# Shaping a minibinder against a Hydrogenophaga phosphoribosyltransferase domain

The target is a phosphoribosyltransferase domain-containing protein from Hydrogenophaga. Its site consists of an exposed strand, the loops around it and helices on either side.

Target sequence: MGVLTALLHRIPGLPSICQVCGSWPAAPICPACCQRHAPPLGRCQRCARPLPDDAALCGECLTATGSSPVQRCLTAVDYRFPWDGLIGRFKFRNEPGWAGPLGDLMVQSASRQDFLAPDMLLVPVPVTPARLAERGYNQAWELCRVIGRRTGLQTMAEALVRLGDTSDQHRLTRAQRLVNLRGAFVVHPLVVSRLAEKRVVLVDDVRTTGATLHHAGLALRHAGAIEVRALVLARTPQAAQDGETGR

Starting minibinder, 64 residues: MKKLTITLELFLGENDAVLKMKFSDGTPMAMAAELDEPSSQDSEEDKKGVAAYMLKQMLEVLFS

The predicted pose of the binder on its target:
Amino acid sequence: MGVLTALLHRIPGLPSICQVCGSWPAAPICPACCQRHAPPLGRCQRCARPLPDDAALCGECLTATGSSPVQRCLTAVDYRFPWDGLIGRFKFRNEPGWAGPLGDLMVQSASRQDFLAPDMLLVPVPVTPARLAERGYNQAWELCRVIGRRTGLQTMAEALVRLGDTSDQHRLTRAQRLVNLRGAFVVHPLVVSRLAEKRVVLVDDVRTTGATLHHAGLALRHAGAIEVRALVLARTPQAAQDGETGR
Amino acid sequence: MKKLTITLELFLGENDAVLKMKFSDGTPMAMAAELDEPSSQDSEEDKKGVAAYMLKQMLEVLFS
Repeated sequence: MGVLTALLHRIPGLPSICQVCGSWPAAPICPACCQRHAPPLGRCQRCARPLPDDAALCGECLTATGSSPVQRCLTAVDYRFPWDGLIGRFKFRNEPGWAGPLGDLMVQSASRQDFLAPDMLLVPVPVTPARLAERGYNQAWELCRVIGRRTGLQTMAEALVRLGDTSDQHRLTRAQRLVNLRGAFVVHPLVVSRLAEKRVVLVDDVRTTGATLHHAGLALRHAGAIEVRALVLARTPQAAQDGETGR
Repeated sequence: MKKLTITLELFLGENDAVLKMKFSDGTPMAMAAELDEPSSQDSEEDKKGVAAYMLKQMLEVLFS
């Protein structure tokens, strides 16, 4: 295998500048920055918290009572430099082209963990109607499209409906005060039959507390999915005070 | 003439609720939501209120 054959095997796309280190010519995230900032990391299979050993679950998940509607959660990176800035451009700066490079990180992480299987169905976590109106697209769907294209897995963009704000501003009933519609999901009735007996992978960009994935998973499980996993781009570290980056 | 039965089931966890609507001849419809207060404070009247409110939201999705 000669040097010329190796170079031809690596025919690149259009050259760009690495958005992390400034190298040129480079991919938008160069291999050196991927190696430096996204090395393989041991994580809890339930909450994706980094683990210092080879344990499958962290102490909190190991001692948790009751079953979780989301059986496994895998994240590709932590929500910190350089990923927090790049995700911000993807979420807030109307740069949906980042779905390709960021989705590739998610596929690579899933491959290393044997996380995906051919019969699984990819379902993006929807954004609220207000957030969709503000941004014009769903980041989780854009990642889901890339993952589906790379893996050949079926996607179902409309499987979940996320409810939004109450518009009633006068006296609320007790039920309206108790039920948090911002954290509420409905399985779309037109697609529910296709979820029966399926293994589902929820796809999302950022996991903070896991509440979003928990409630989306509950809706899917009660609608007939036999297993729900979550594949997420980034996990917010426990110490982060990151309330400004909401969904 | 064949009867069509509709069953509603409210499932309460510690901090969440699921309302499941089942037709006797179809697949279920499900809604899951977070509760802003622990379920241990729910009376039977509160449970009926939660179920009714969640049903309203589910029906709005169904007919949207």

All structures and binding effects described here come from computation, and none has been measured.

The binder's third strand pairs with the target's backbone at F185 and V187. On one side, the binder's sheet meets the target helix carrying H214, H215, L218 and H222. On the other, a binder loop and helix cover the target segment from R174 to L181. Each variant is compared with the reference, the best design so far, and an edit carries forward only when its variant becomes the reference.

## The sheet and its adjoining loop

Problem: What happens with D to K at position 16, in the binder's second strand?

Solution: The variant ranks far worse. D16 hydrogen-bonds to the target's H214 and rests against H215 and L218. Lysine keeps the hydrogen bond but loses the other contacts. Its length, its positive charge or both may suit this histidine-rich surface poorly.

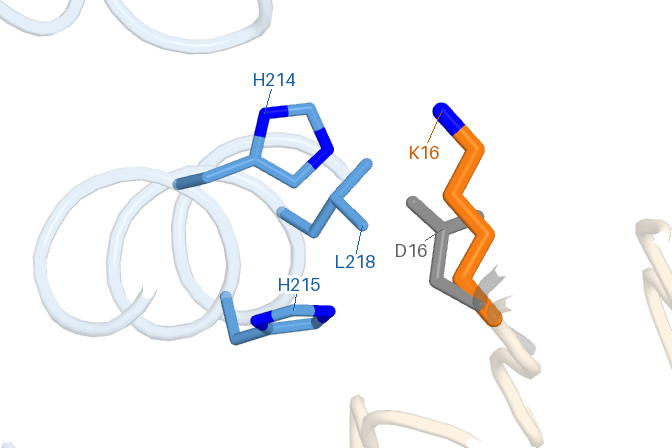
D to K at position 16 beside target H214, H215 and L218, with the old side chain gray, the new one orange and target residues blue. Each close-up shows one of several predicted models, with close polar atoms joined by dashes; the description keeps to bonds found in a majority of the models.

Problem: How does D to P at position 36, in the loop after the third strand, fare?

Solution: Predicted affinity is about the same. Proline has no backbone amide hydrogen to donate, and the hydrogen bonds to the target's L178 and N180 disappear. Its ring lies against V179 and N180, while binder E34 gains a hydrogen bond to N180, which may compensate.

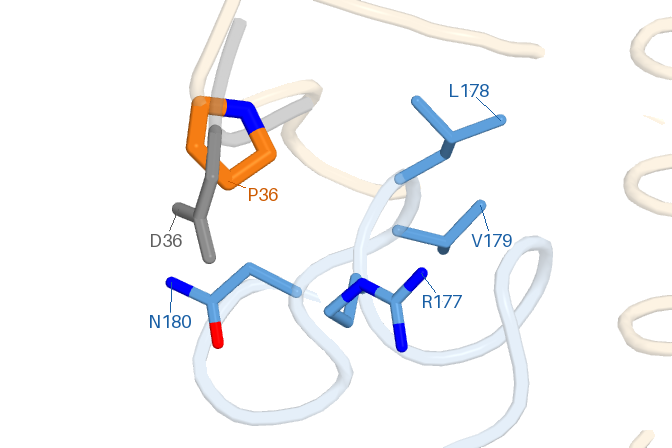
D to P at position 36, with target residues R177 to N180.

Problem: What does D to L at position 16 do?

Solution: The predicted effect is negative. Leucine still touches the target's H215 and L218 but cannot hydrogen-bond to H214. Lysine keeps that bond and also ranks lower, so extra bulk is a plausible shared cause.

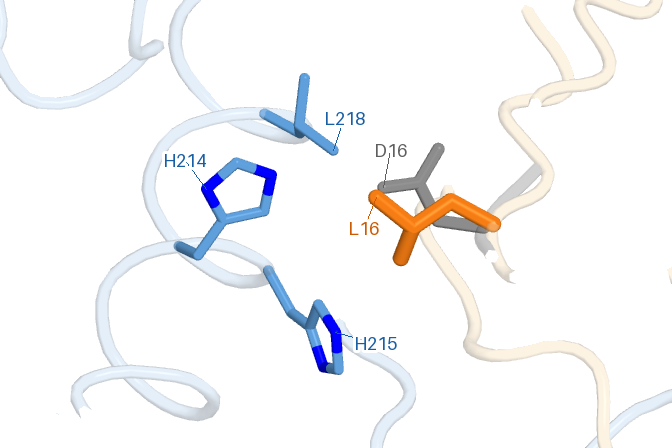
D to L at position 16, with target H214, H215 and L218.

Problem: Where does A to W at position 32, in the third strand, rank?

Solution: It ranks worse. Alanine's methyl group sits among the target's H215, L218 and A219. Tryptophan preserves the backbone bond to F185 but lies against A184, F185 and H215. Binder D16 and V18 both lose L218, and D16 loses its bond to H214, suggesting that the large ring pushes the sheet off the target helix.

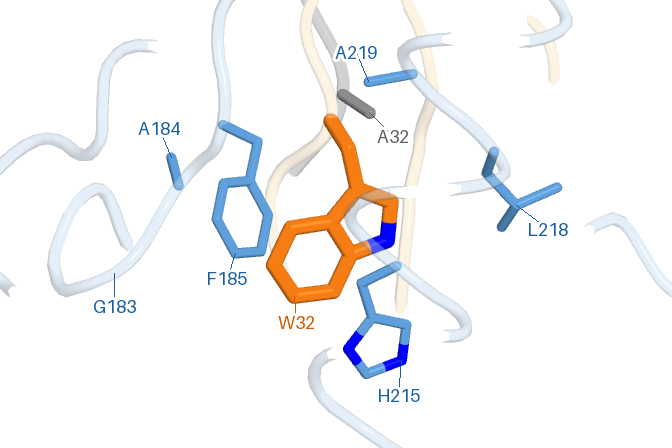
A to W at position 32, with target residues including A184, F185, H215 and L218.

Problem: And D to A at position 16?

Solution: The rank hardly moves. Alanine only grazes the target's H214, H215 and L218, while binder N15 gains a backbone hydrogen bond to H215. The bond to H214 thus appears dispensable when the side chain is small.

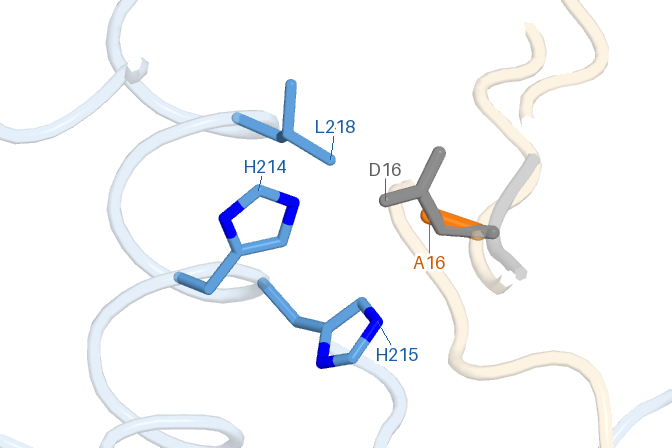
D to A at position 16, near target H214, H215 and L218.

## The binder helix and both ends of the pairing strand

Problem: What follows from Q to M at position 57, in the binder's helix?

Solution: The predicted effect is neutral. Both side chains lie against the target's L163 and L181. Methionine is more hydrophobic, but glutamine's methylene groups may already supply what these leucines need.

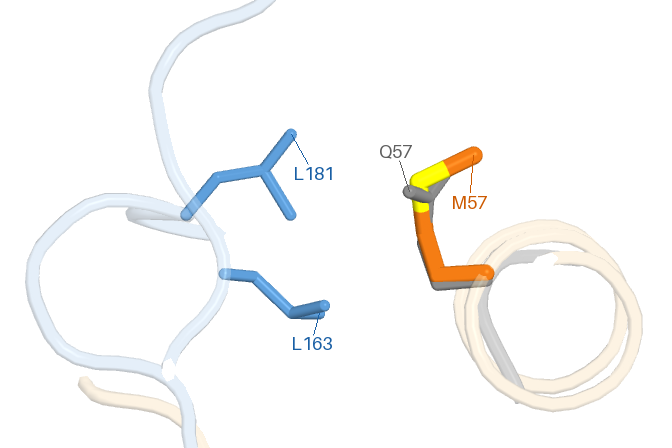
Q to M at position 57, with target L163 and L181.

Problem: How does P to T at position 28, early in the third strand, compare?

Solution: It ranks about level with the reference. Proline contacts the target's A223, whereas threonine merely brushes V192, H222 and A223. The proline contact seems to contribute little.

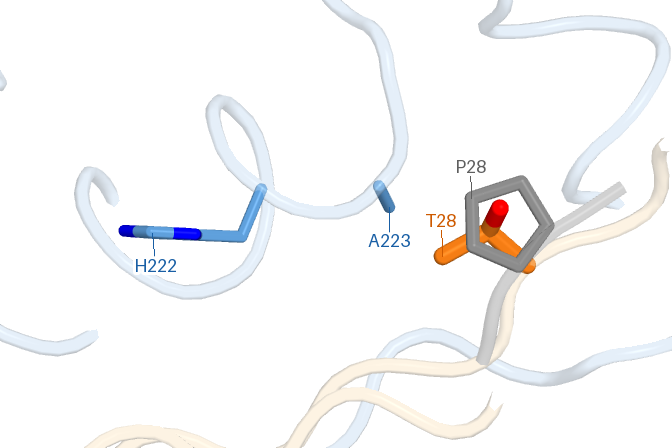
P to T at position 28, with target H222 and A223.

Problem: What is the effect of D to Y at position 46, in the helix?

Solution: By the model, binding is about as likely as before. Aspartate's salt bridge with the target's R174 gives way to tyrosine contacts with A175 and L178. Nonpolar contact apparently makes up for the lost charge pair.

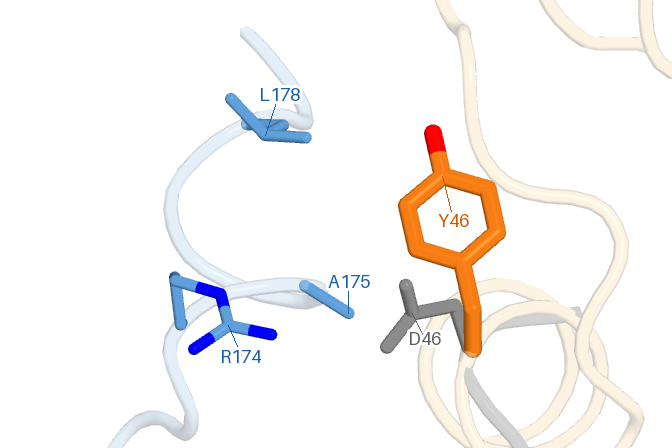
D to Y at position 46, with target R174, A175 and L178.

Problem: How does the design respond to L to V at position 35, in the loop?

Solution: Its rank stays much the same. Leucine touches the target's V179, and the shorter valine touches L178 instead. Binder D36 loses its hydrogen bond to N180 and E37 its contact with L178, at no evident net cost.

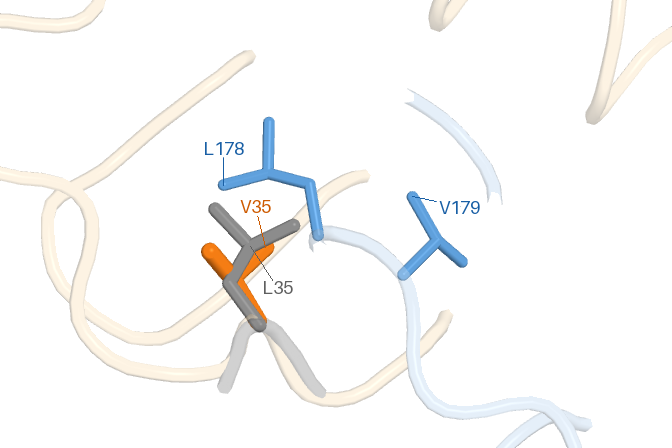
L to V at position 35, with target L178 and V179.

Problem: What about E to S at position 34, at the end of the third strand?

Solution: Predicted affinity holds roughly steady. Serine retains the backbone bond to the target's N180 and the contact with H215, and adds a backbone bond to G183. This position probably works mostly through its main chain.

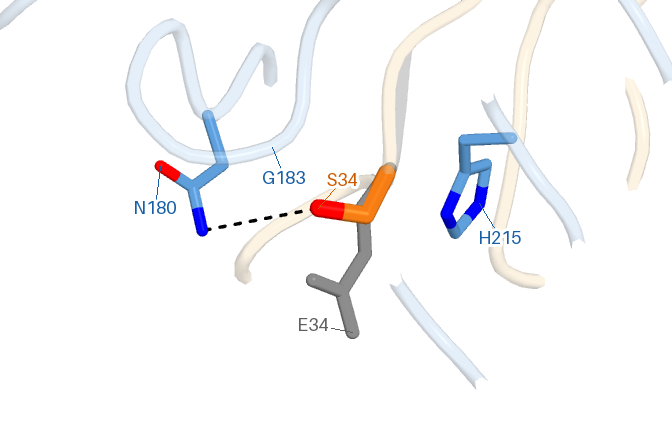
E to S at position 34, with target N180, G183 and H215.

Problem: What comes of D to L at position 42, in the loop before the helix?

Solution: Predicted affinity increases, and this variant becomes the reference. Aspartate has no lasting contact with the target, but leucine reaches its L178, as binder D46 and V50 now do too. Enclosing that leucine in a hydrophobic cluster plausibly outweighs what is lost: binder L35 leaves V179, and D36 leaves N180.

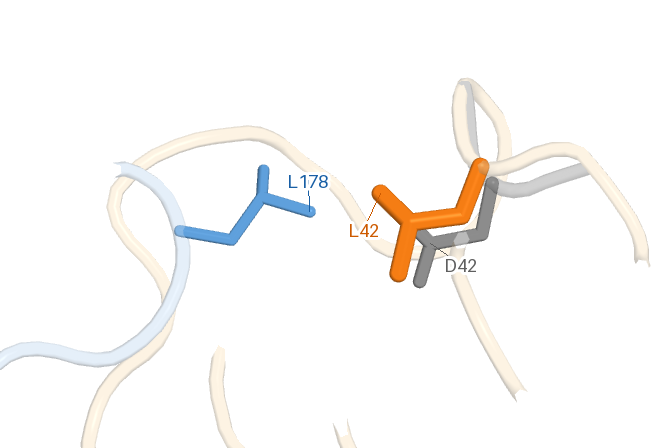
D to L at position 42, with target L178.

## The sheet against the target's helices

Problem: With L42 in place, how does P to F at position 28 fare?

Solution: There is no clear change in rank, so proline stays. Phenylalanine adds the target's V192 to the existing contact with A223. Hydrogen bonds appear elsewhere, but binder A30 loses A223, and D16 and A32 lose H215. The gains and losses may cancel.

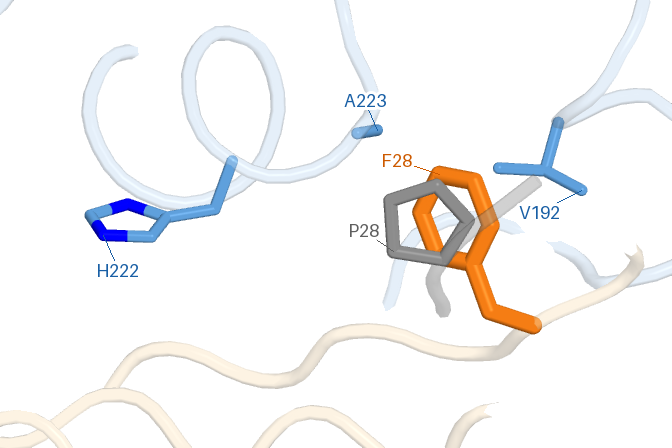
P to F at position 28, with target V192, H222 and A223.

Problem: What does A to I at position 32 do?

Solution: Predicted affinity decreases sharply. Isoleucine keeps alanine's contacts and also presses against the target's F185. Yet binder D16 loses H214 and L218, just as it does with tryptophan, and A30 loses A223. The space seems to fit a methyl group, so a larger residue makes its own contacts at its neighbours' expense.

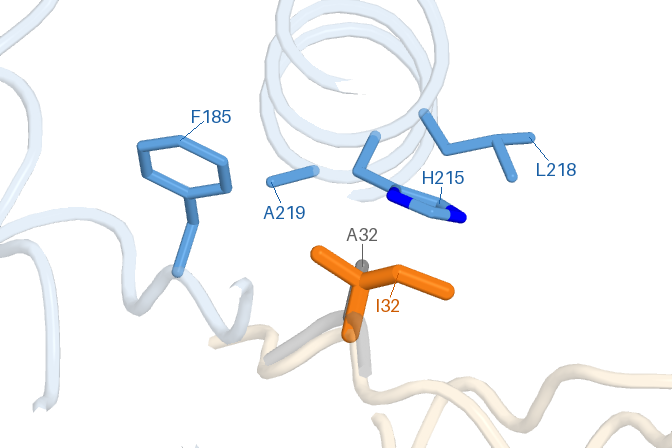
A to I at position 32, with target F185, H215, L218 and A219.

Problem: Where does T to M at position 27, in the third strand, rank?

Solution: It roughly ties with the reference. Threonine already touches the target's V192, and methionine extends to S193 as well. A flexible chain lying on a small polar residue probably buries little additional hydrophobic surface.

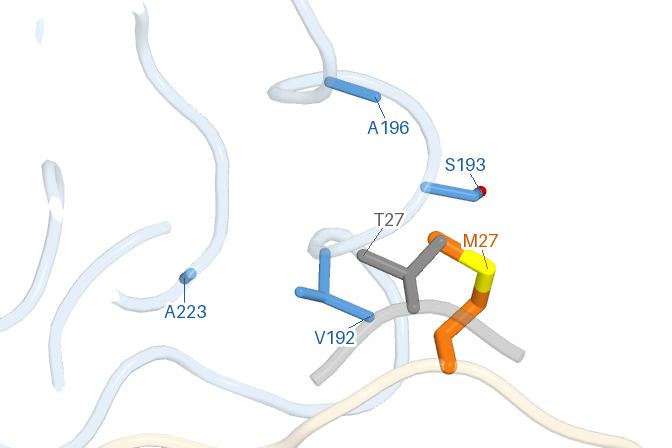
T to M at position 27, with target V192, S193, A196 and A223.

Problem: What happens with A to V at position 30, in the same strand?

Solution: The variant is more likely to bind, by the model, and becomes the reference. Valine has the same partners as alanine: the target's V187 through the backbone, and A219, H222 and A223 through packing. It may simply fill that space more completely. Nearby, binder P28 shifts from A223 to V192. Binder K20 and E34 gain hydrogen bonds to H222 and N180 respectively, while D16 and A32 lose H215.

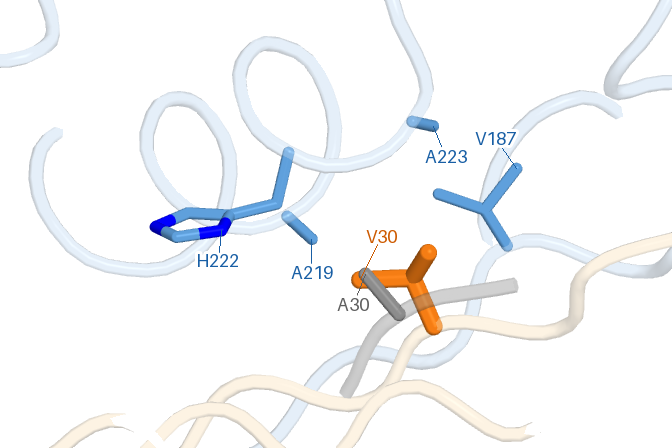
A to V at position 30, with target V187, A219, H222 and A223.

Problem: With L42 and V30 in place, how does P to F at position 28 fare?

Solution: This time the predicted effect is positive, and F28 joins the reference. Proline here touches only the target's V192, while phenylalanine spans V192 and A223 with no contact lost elsewhere. The two tests differ only at position 30, so the benefit appears to depend on valine, which may settle the strand where the ring fits.

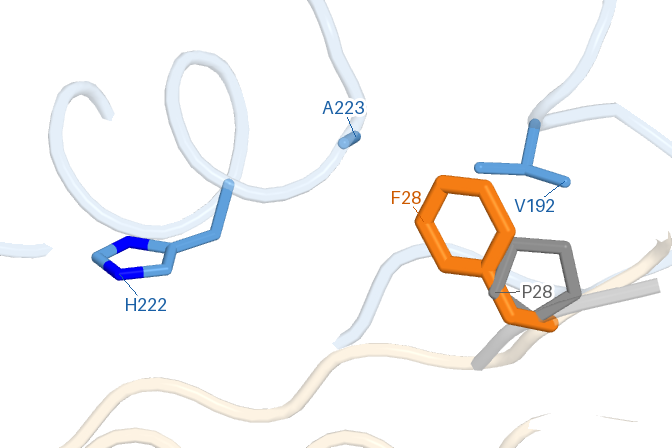
P to F at position 28, shown against target V192, H222 and A223.

Problem: What is the effect of D to S at position 16?

Solution: Predicted affinity is essentially unchanged. Serine hydrogen-bonds to the target's H215, replacing aspartate's bond to H214 and its contact with L218. Like alanine, it supports the inference that compactness matters more here than a particular bond.

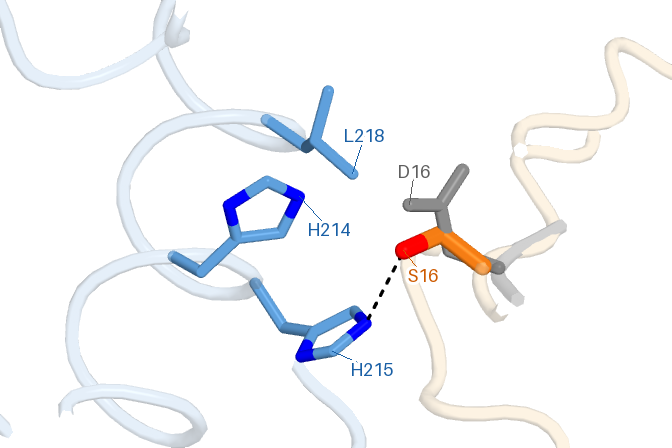
D to S at position 16, with target H214, H215 and L218.

Problem: How does F to H at position 11, in the first strand, compare?

Solution: The two rank about equally. Either ring rests against the target's H222, suggesting that a more polar flat side chain serves about as well.

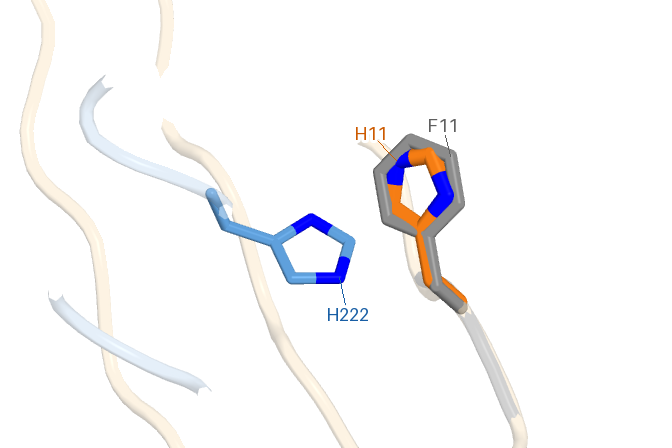
F to H at position 11, with target H222.

## The whole interface

The best design carries D to L at position 42, A to V at position 30 and P to F at position 28. It ranks far better than the start, and its interface is predicted with confidence.

Final sequence: MKKLTITLELFLGENDAVLKMKFSDGTFMVMAAELDEPSSQLSEEDKKGVAAYMLKQMLEVLFS

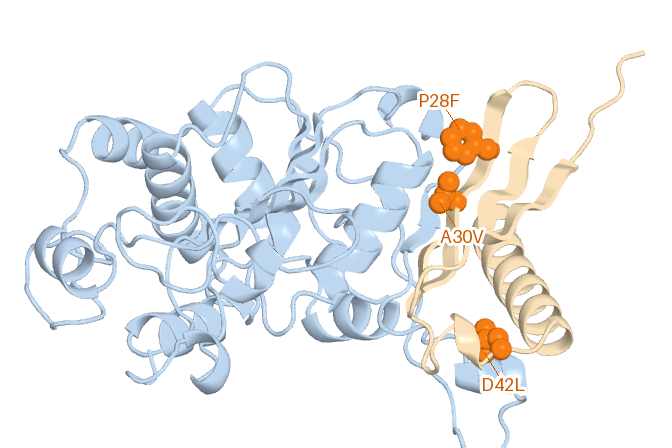
The final complex, with the target pale blue, the binder pale orange and side chains that differ from the start as orange spheres.

The predictions favor a binder whose positions 30, 32, 34 and 36 form backbone bonds with the target's V187, F185, N180 and L178, although the last of these can be traded away. Along the pairing strand, side chains should match the room available: alanine at 32, valine at 30 and, with that valine present, phenylalanine at 28 to span the target's V192 and A223.

On the other flank, they favor a hydrophobic leucine at binder position 42 against the target's L178, beside a helix whose V50, Y53 and M54 cover the target's V179. Binder positions 11, 27, 34, 35, 36, 46 and 57 accept the alternatives tried without clear gain. Position 16 does best with a compact residue such as aspartate, serine or alanine. The choices to avoid, by these predictions, are lysine or leucine at 16 and isoleucine or tryptophan at 32, all of which add bulk near the target's H215 and L218.